Designing a minibinder against a DUF2624 family protein from Amphibacillus

Target sequence: MNPIFKKVVRKKLTEVSPSELIIQAQDYQVELTQNQATQIVNMLKQKKLDPFKKTDLVKMLTFLEQITDQATVKKAKIILNQFIKQYDIAEWFY

Starting binder: SYNVVIAFFIVLLRTIVDAYFEVRAAEGRPPTEEEKEAAKAFLRAAVPKFARELEEEEEEEEEEQ

Backbone model:
């Protein structure tokens, strides 16, 4: 796994603005309020979380519980794991 | 609501793709047009599939128990 790539991803995640997130979501017909986008961005900035470390990715989803609900996040974690296997990207994680 | 979780998935995947192409360009191996199109197709397939699975599984499980 390329350590430079992981650093670039983490840097880019902390640089995303709420406006950029809203625009990116709109490309996929997903509507976010400004408040929702701000909460997601604030979560991305708060700690040096590594999305390629599975425990950190799970922590990111767990932070979203405050915005959504526990049942939604629990299901999202299961589907995320299935998705990683389906697209054969498990080697991205450590 | 599902939108927040879906939006997190969108930004994560989009950022991973952008970073991959940026590193390729910095190494003197910028992505081809075909690779850029393949990345767009991946994102357009992956995001709606993730959203659909969230919606379908929740409905079935709640109805049964």
């Amino acid at each position: 796994m390329n350590p430079i790539f992981k650093k670039v991803v983490r840097k880019k995640l902390t640089e995303v603005s709420p406006s950029e997130l809203i625009i990116q979501a709109q490309d996929y017909q997903v509507e976010l309020t400004q408040n929702q986008a701000t909460q997601i961005v604030n979560m991305l900035k708060q700690k040096k979380l590594d999305p390629f470390k599975k425990t950190d990715l799970v922590k990111m989803l767990t932070f979203l519980e405050q915005i959504t609900d526990q049942a939604t996040v629990k299901k999202a974690k299961i589907i995320l794991n299935q998705f990683i296997k389906q697209y054969d990207i498990a080697e991205w994680f450590y | 609501s599902y939108n927040v979780v879906i939006a997190f998935f969108i930004v994560l995947l989009r950022t991973i793709v952008d970073a991959y192409f940026e590193v390729r360009a910095a190494e003197g191996r910028p992505p081809t047009e075909e690779e850029k199109e393949a990345a767009k197709a991946f994102l357009r397939a992956a995001v709606p599939k993730f959203a659909r699975e969230l919606e379908e599984e929740e409905e079935e499980e709640e109805e049964e128990q």

All structures and binding changes here come from computation, and none has been observed in an experiment.

What happens when the starting binder, our first baseline, receives Y20E and A46V? Its Y20 rests on target F5, and A46 on target F83.

Prediction: The candidate is about level by the score, so the baseline stays. Binder E20 still meets target F5, while V46 adds target Y87 to no evident advantage.

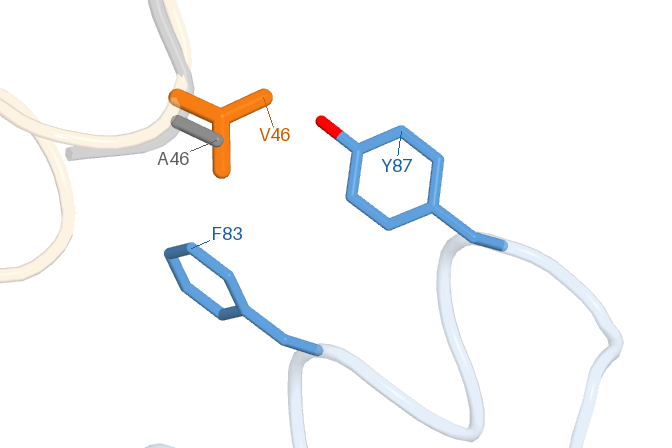
A46V beside target F83 and Y87, with the old side chain gray, the new one orange and target residues blue. Dashes in these pictures mark polar contacts in a single prediction; some don't hold up in repeat predictions, and the text doesn't count them.

How does the binder fare with F9H, V23F, E53P and E61K? The old residues touch target F83, F5/V8, I79 and K75, respectively, the last through a salt bridge.

Prediction: It comes out behind. Binder F23 adds target I4, but H9 leaves target F83 for A76, and K61 loses the salt bridge. Proline may also disturb the second helix.

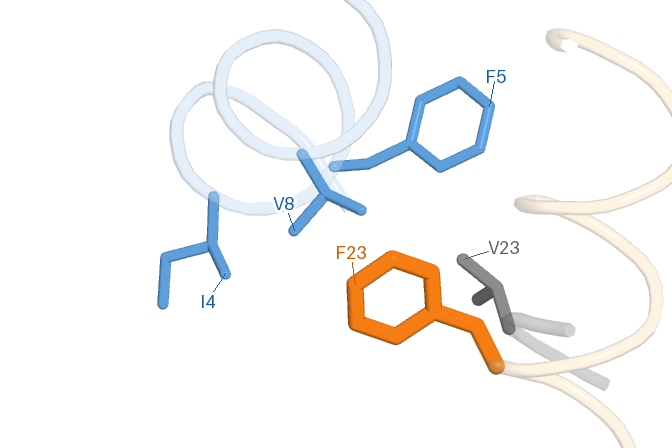
V23F with target I4, F5 and V8, the old binder overlaid on the new pose.

What about I16W and A19L? Binder I16 sits among target F5, V9, F52 and W92, and A19 against target F5, V8, V9 and K12.

Prediction: The candidate is far inferior by the score, with no reliable pose. Enlarging two neighboring side chains may crowd this surface.

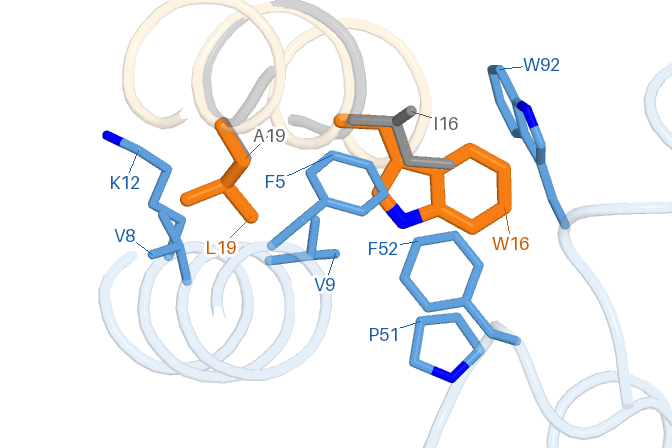
I16W and A19L, overlaid on the earlier pose, near target F5, V9 and W92.

What follows from F9S and E57A, where binder F9 touches target F83 and E57 lies against target K75?

Prediction: Computed affinity decreases sharply, and the binder's placement becomes uncertain. Losing an aromatic ring, or an acid near lysine, could be responsible.

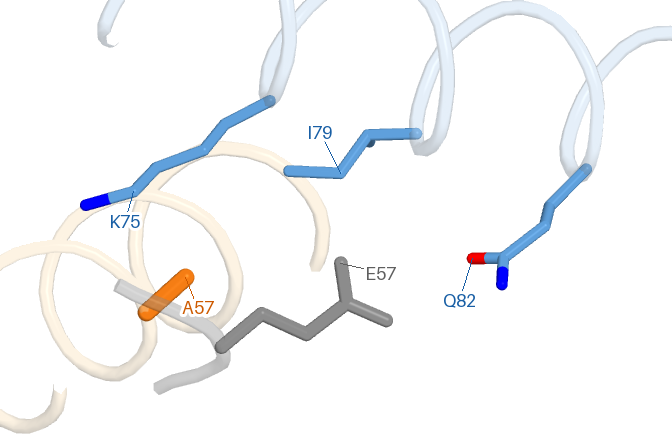
E57A near target K75, I79 and Q82.

How do L12F and E22Y compare with the baseline? Binder L12 contacts target P51, and E22 forms a salt bridge with target K12.

Prediction: The pair underperforms in silico. Binder F12 reaches target F93, but Y22 cannot keep the salt bridge, and another between binder R14 and target D27 disappears. The lost charge pairs may outweigh the added packing.

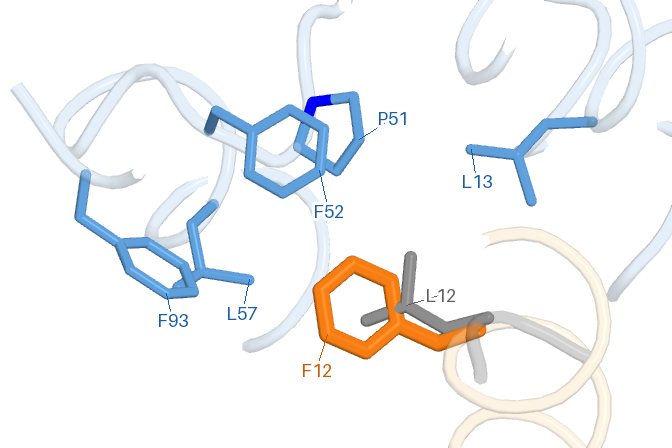
L12F among target P51, F52 and F93.

What do I16G, A26I, A46V and P48I do together? Binder I16 contacts target F5, V9, F52 and W92, A46 meets target F83, and A26 and P48 have no consistent partner.

Prediction: This candidate comes out ahead and becomes the baseline. Binder G16 only grazes the target, while L12 gains target F52 and F93. Removing bulk may let the helix settle differently, and replacing proline may steady the second helix, but no change is isolated.

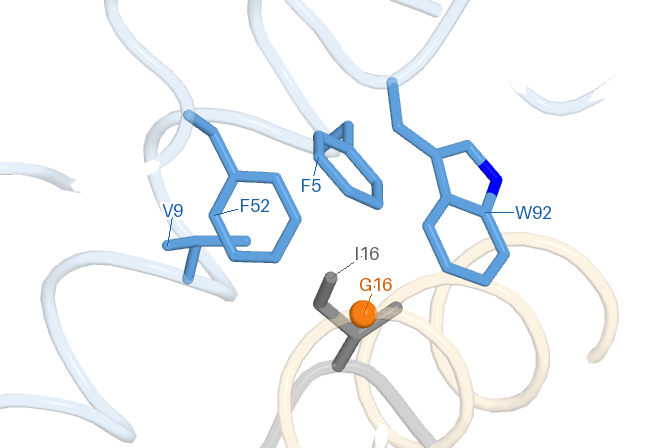
I16G facing target F5, V9, F52 and W92.

What happens with Y20E and V47T, now that binder Y20 rests on target W92 and V47 on target Y28?

Prediction: Modelled affinity increases, and both changes carry forward. Binder T47 stays with target Y28. Binder E20 touches target F5 and hydrogen-bonds to W92, despite the like charge of target E91 nearby. That bond was absent in the earlier Y20E candidate, so its value may depend on the surrounding residues.

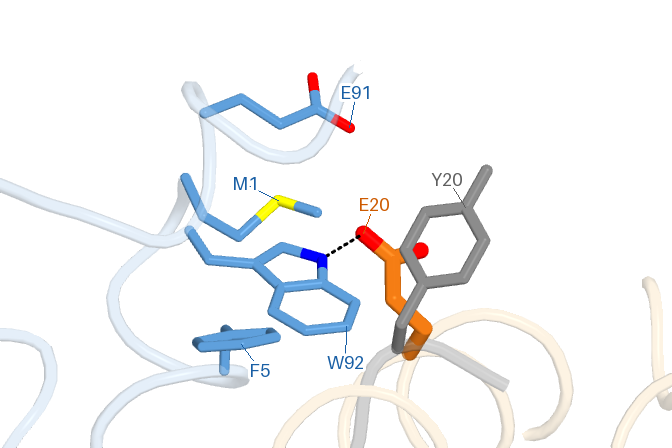
Y20E near target F5, E91 and W92.

How does the model respond to N3H and D18Y? Binder N3 touches target V30 and hydrogen-bonds to the backbone of E31, while binder D18 pairs with target K12.

Prediction: The candidate falls far behind, without a dependable pose. Tyrosine cannot replace the salt bridge, and histidine may fit the backbone bond poorly.

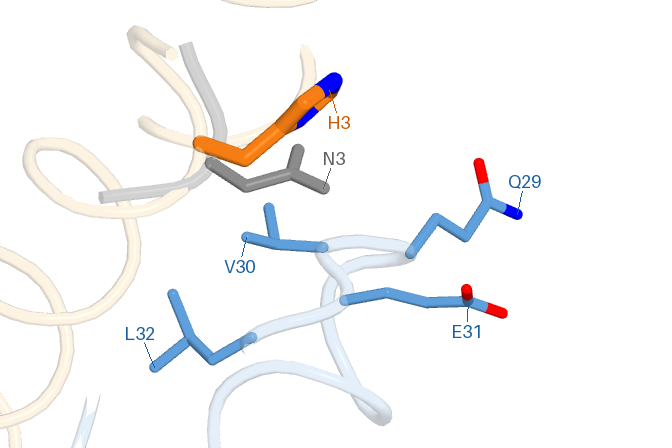
N3H beside target V30, E31 and L32.

What about I10L and L54F? Binder I10 meets target A25 and Y28, and L54 lies against target K75, A76 and I79.

Prediction: The result is inferior by the score. Binder L10 keeps only target Y28, F54 trades target I79 for T72, and F9 loses target F83. The ring may fit less well than leucine.

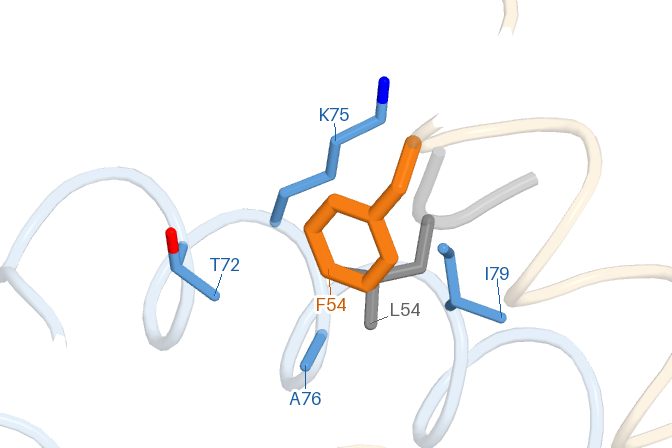
L54F among target T72, K75, A76 and I79.

What comes of F8Y, V11I, E20M and F50M? Binder F8 sits against target M43, L57, M60 and L64, and V11 grazes target L13, L21 and L44. Binder E20 bonds to target W92, and F50 covers target A76, I79 and F83.

Prediction: The candidate underperforms in silico. Binder Y8 keeps the same partners and I11 meets target L21, but M20 loses the hydrogen bond and M50 exchanges target F83 for L80. Either loss could matter, as could a hydroxyl in nonpolar surroundings.

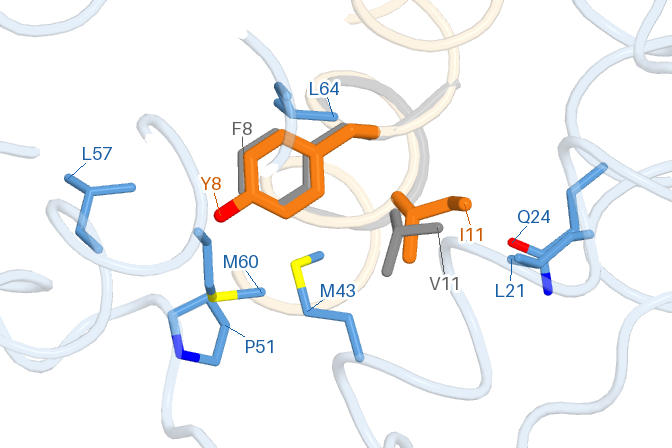
F8Y and V11I with target L21, M43, L57, M60 and L64.

How do A19V and F42L fare, given that binder A19 touches target F5 and V8, and F42 touches target Y87?

Prediction: Computed affinity decreases greatly, and no trustworthy pose emerges. Position 19 may lack room for valine, though the lost ring at 42 is another explanation.

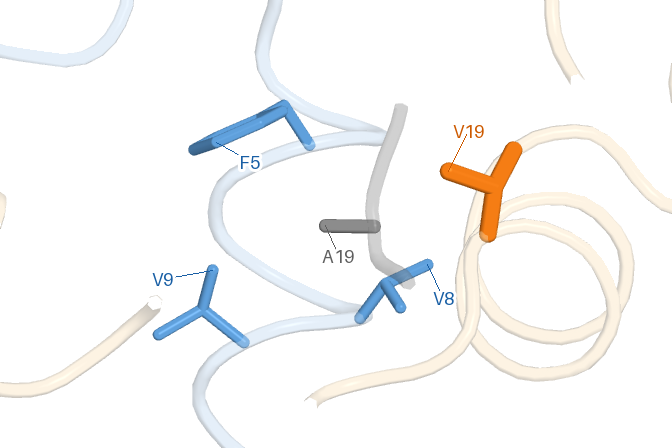
A19V, overlaid on the earlier pose, with target F5, V8 and V9.

What is the effect of V4M and L54E? Binder V4 nestles among target Q36, I40, I67 and T68, and L54 contacts target K75, A76 and I79.

Prediction: The pair comes out far behind. Binder M4 adds target Q39, but E54 merely brushes target K75. A charge probably suits the nonpolar surface of target A76 and I79 poorly.

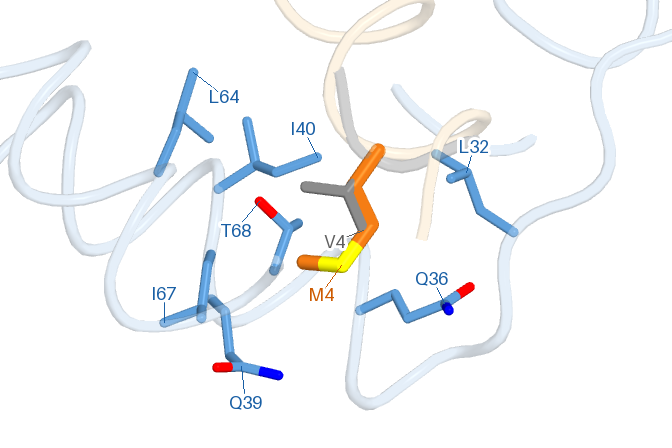
V4M among target Q36, Q39, I40, I67 and T68.

What happens with A19S, I26L, E27L and F50G? Binder A19 meets target F5 and V8, I26 meets target I4, E27 grazes target N2, and F50 covers target A76, I79 and F83.

Prediction: The candidate underperforms badly in silico, and its pose is unresolved. Removing the ring at 50 probably leaves a hydrophobic patch uncovered, and serine adds polarity at a nonpolar contact.

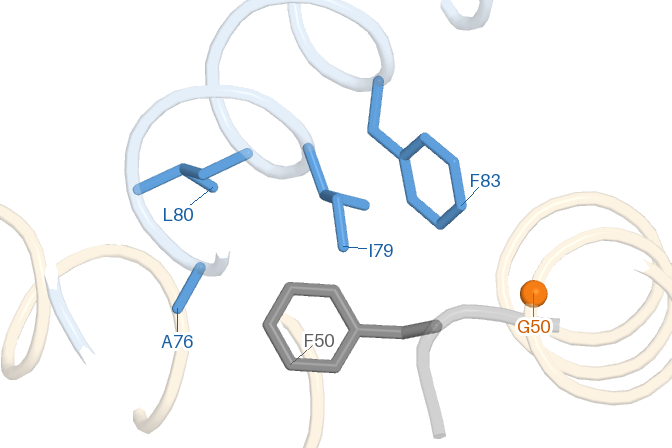
F50G, overlaid on the earlier pose, facing target A76, I79, L80 and F83.

How about L13A and E53L, where binder L13 touches target W92, and E53 touches target I79 and F83?

Prediction: Expected affinity decreases. Binder A13 scarcely reaches target W92, E20 loses its packing there, and L53 retains only target I79. Thinner coverage of the target's aromatic rings may explain it.

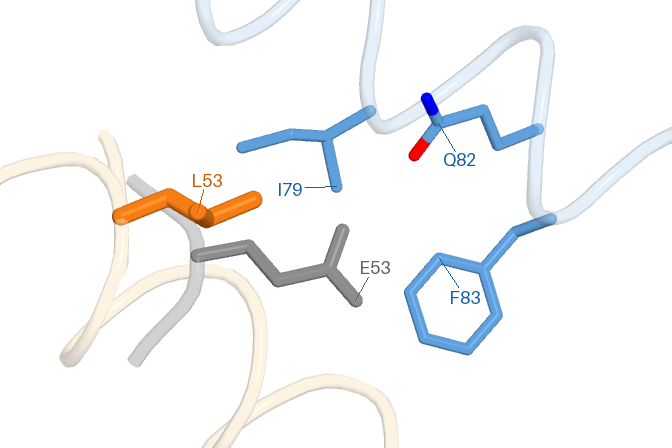
E53L beside target I79, Q82 and F83.

What do L43V and E58L bring? Binder L43 only grazes target Y28, as E58 does target K75.

Prediction: The candidate is superior by the score and becomes the baseline. Binder V43 rests on target Y28, L58 meets target T72 and K75, and E61 pairs with K75. Leucine may suit the lysine's hydrocarbon stem while nearby acids handle its charge.

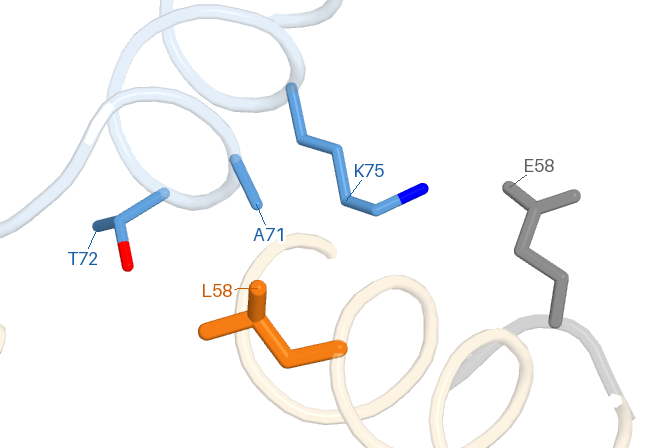
E58L with target T72 and K75, the old binder overlaid on the new pose.

What follows from G16W and E57T? Binder G16 lightly touches target F5, F52 and W92, and E57 forms a salt bridge with target K75.

Prediction: This pair comes out behind. Binder W16 contacts those rings and target M1, but L12 loses target F93, and T57 gives up the salt bridge. The added bulk may displace useful packing nearby.

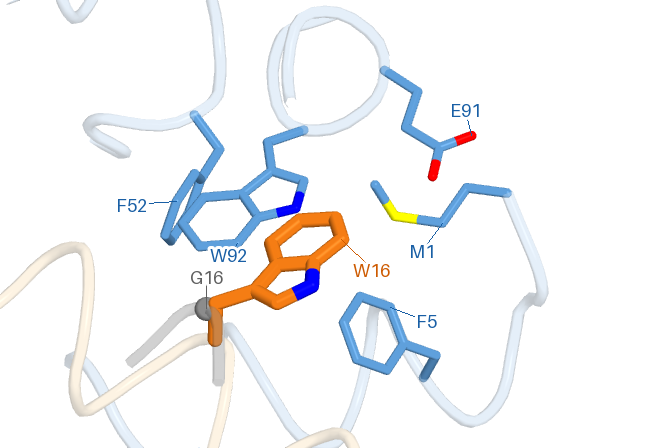
G16W among target M1, F5, F52 and W92.

How does the binder fare with G16N, R44Y, L54Q and L58E? Its G16 grazes target F5, F52 and W92, and R44 pairs with target D27. Its L54 contacts target K75, A76 and I79, and L58 contacts target T72 and K75.

Prediction: Modelled affinity decreases steeply. Binder N16 meets target F52 and W92, and E58 pairs with target K75, but Y44 loses target D27 and Q54 barely reaches target I79. The new salt bridge apparently cannot offset these losses.

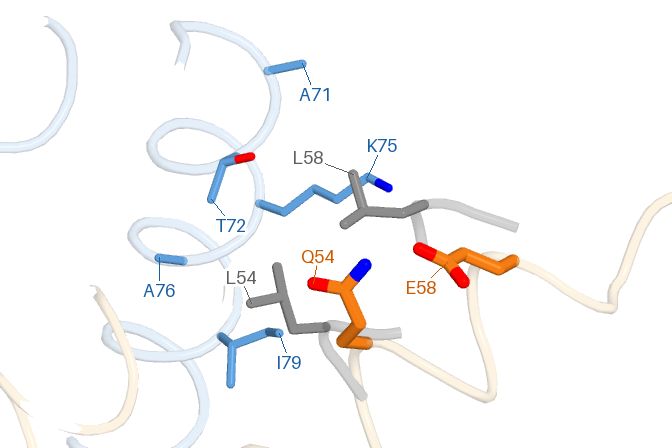
L54Q and L58E near target T72, K75, A76 and I79.

What about I10G and D18E? Binder I10 touches target A25 and Y28, and D18 lies against target K12.

Prediction: The candidate outperforms the baseline in silico, and both changes are kept. Binder E18 forms a salt bridge with target K12, perhaps helped by its longer reach. Binder G10 hardly touches target Y28, possibly making room for I48, which now rests there.

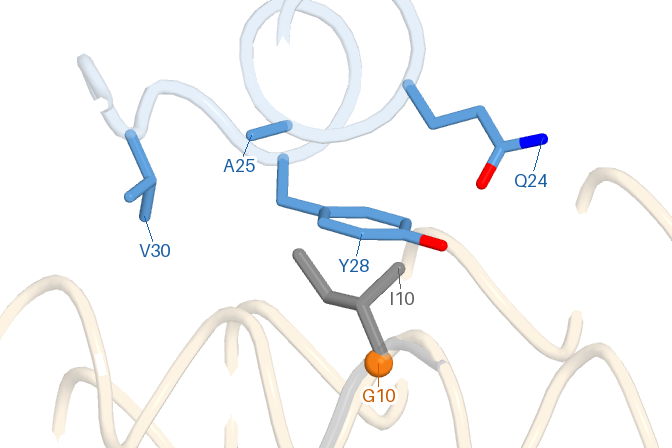
I10G near target Q24, A25, Y28 and V30.

This last baseline is the best design overall, far superior to the start by the score and with a confidently predicted interface: SYNVVIAFFGVLLRTGVEAEFEVRAIEGRPPTEEEKEAAKAFVRAVTIKFARELEEELEEEEEEQ

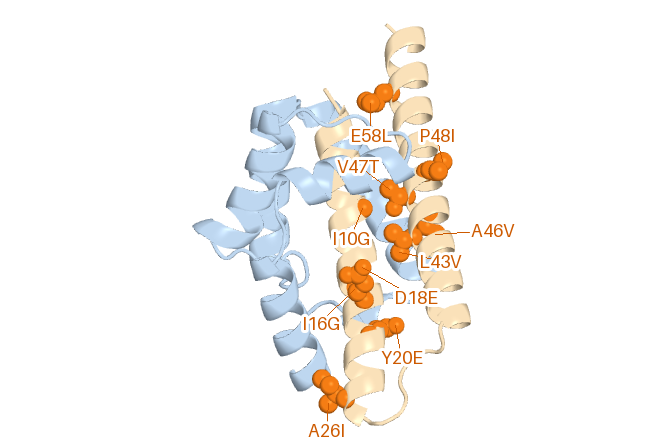
The final complex, with the target pale blue, the binder pale orange and changed side chains as orange spheres.

What does this target want from a binder? Most changes came in groups, so single positions remain inferences. The predictions favor a hydrophobic face on the binder's first helix: V4 against target I40 and I67, F8 against target L57, M60 and L64, F9 against target F83, L12 against target F52 and F93, and L13 against target W92. On the second helix, they favor F50 and L54 over target A76 and I79, with L58 alongside. Small side chains appear to suit binder positions 10, 16 and 19.

Around that core, the predictions favor binder acids at 18 and 22 for target K12, and at 57 and 61 for target K75. Binder R44 pairs with target D27, N3 bonds to the target backbone at E31, and E20 bonds to target W92. They disfavor candidates that put tryptophan at binder position 16, replace A19, F9, F50 or L54, or trade salt bridges for extra bulk.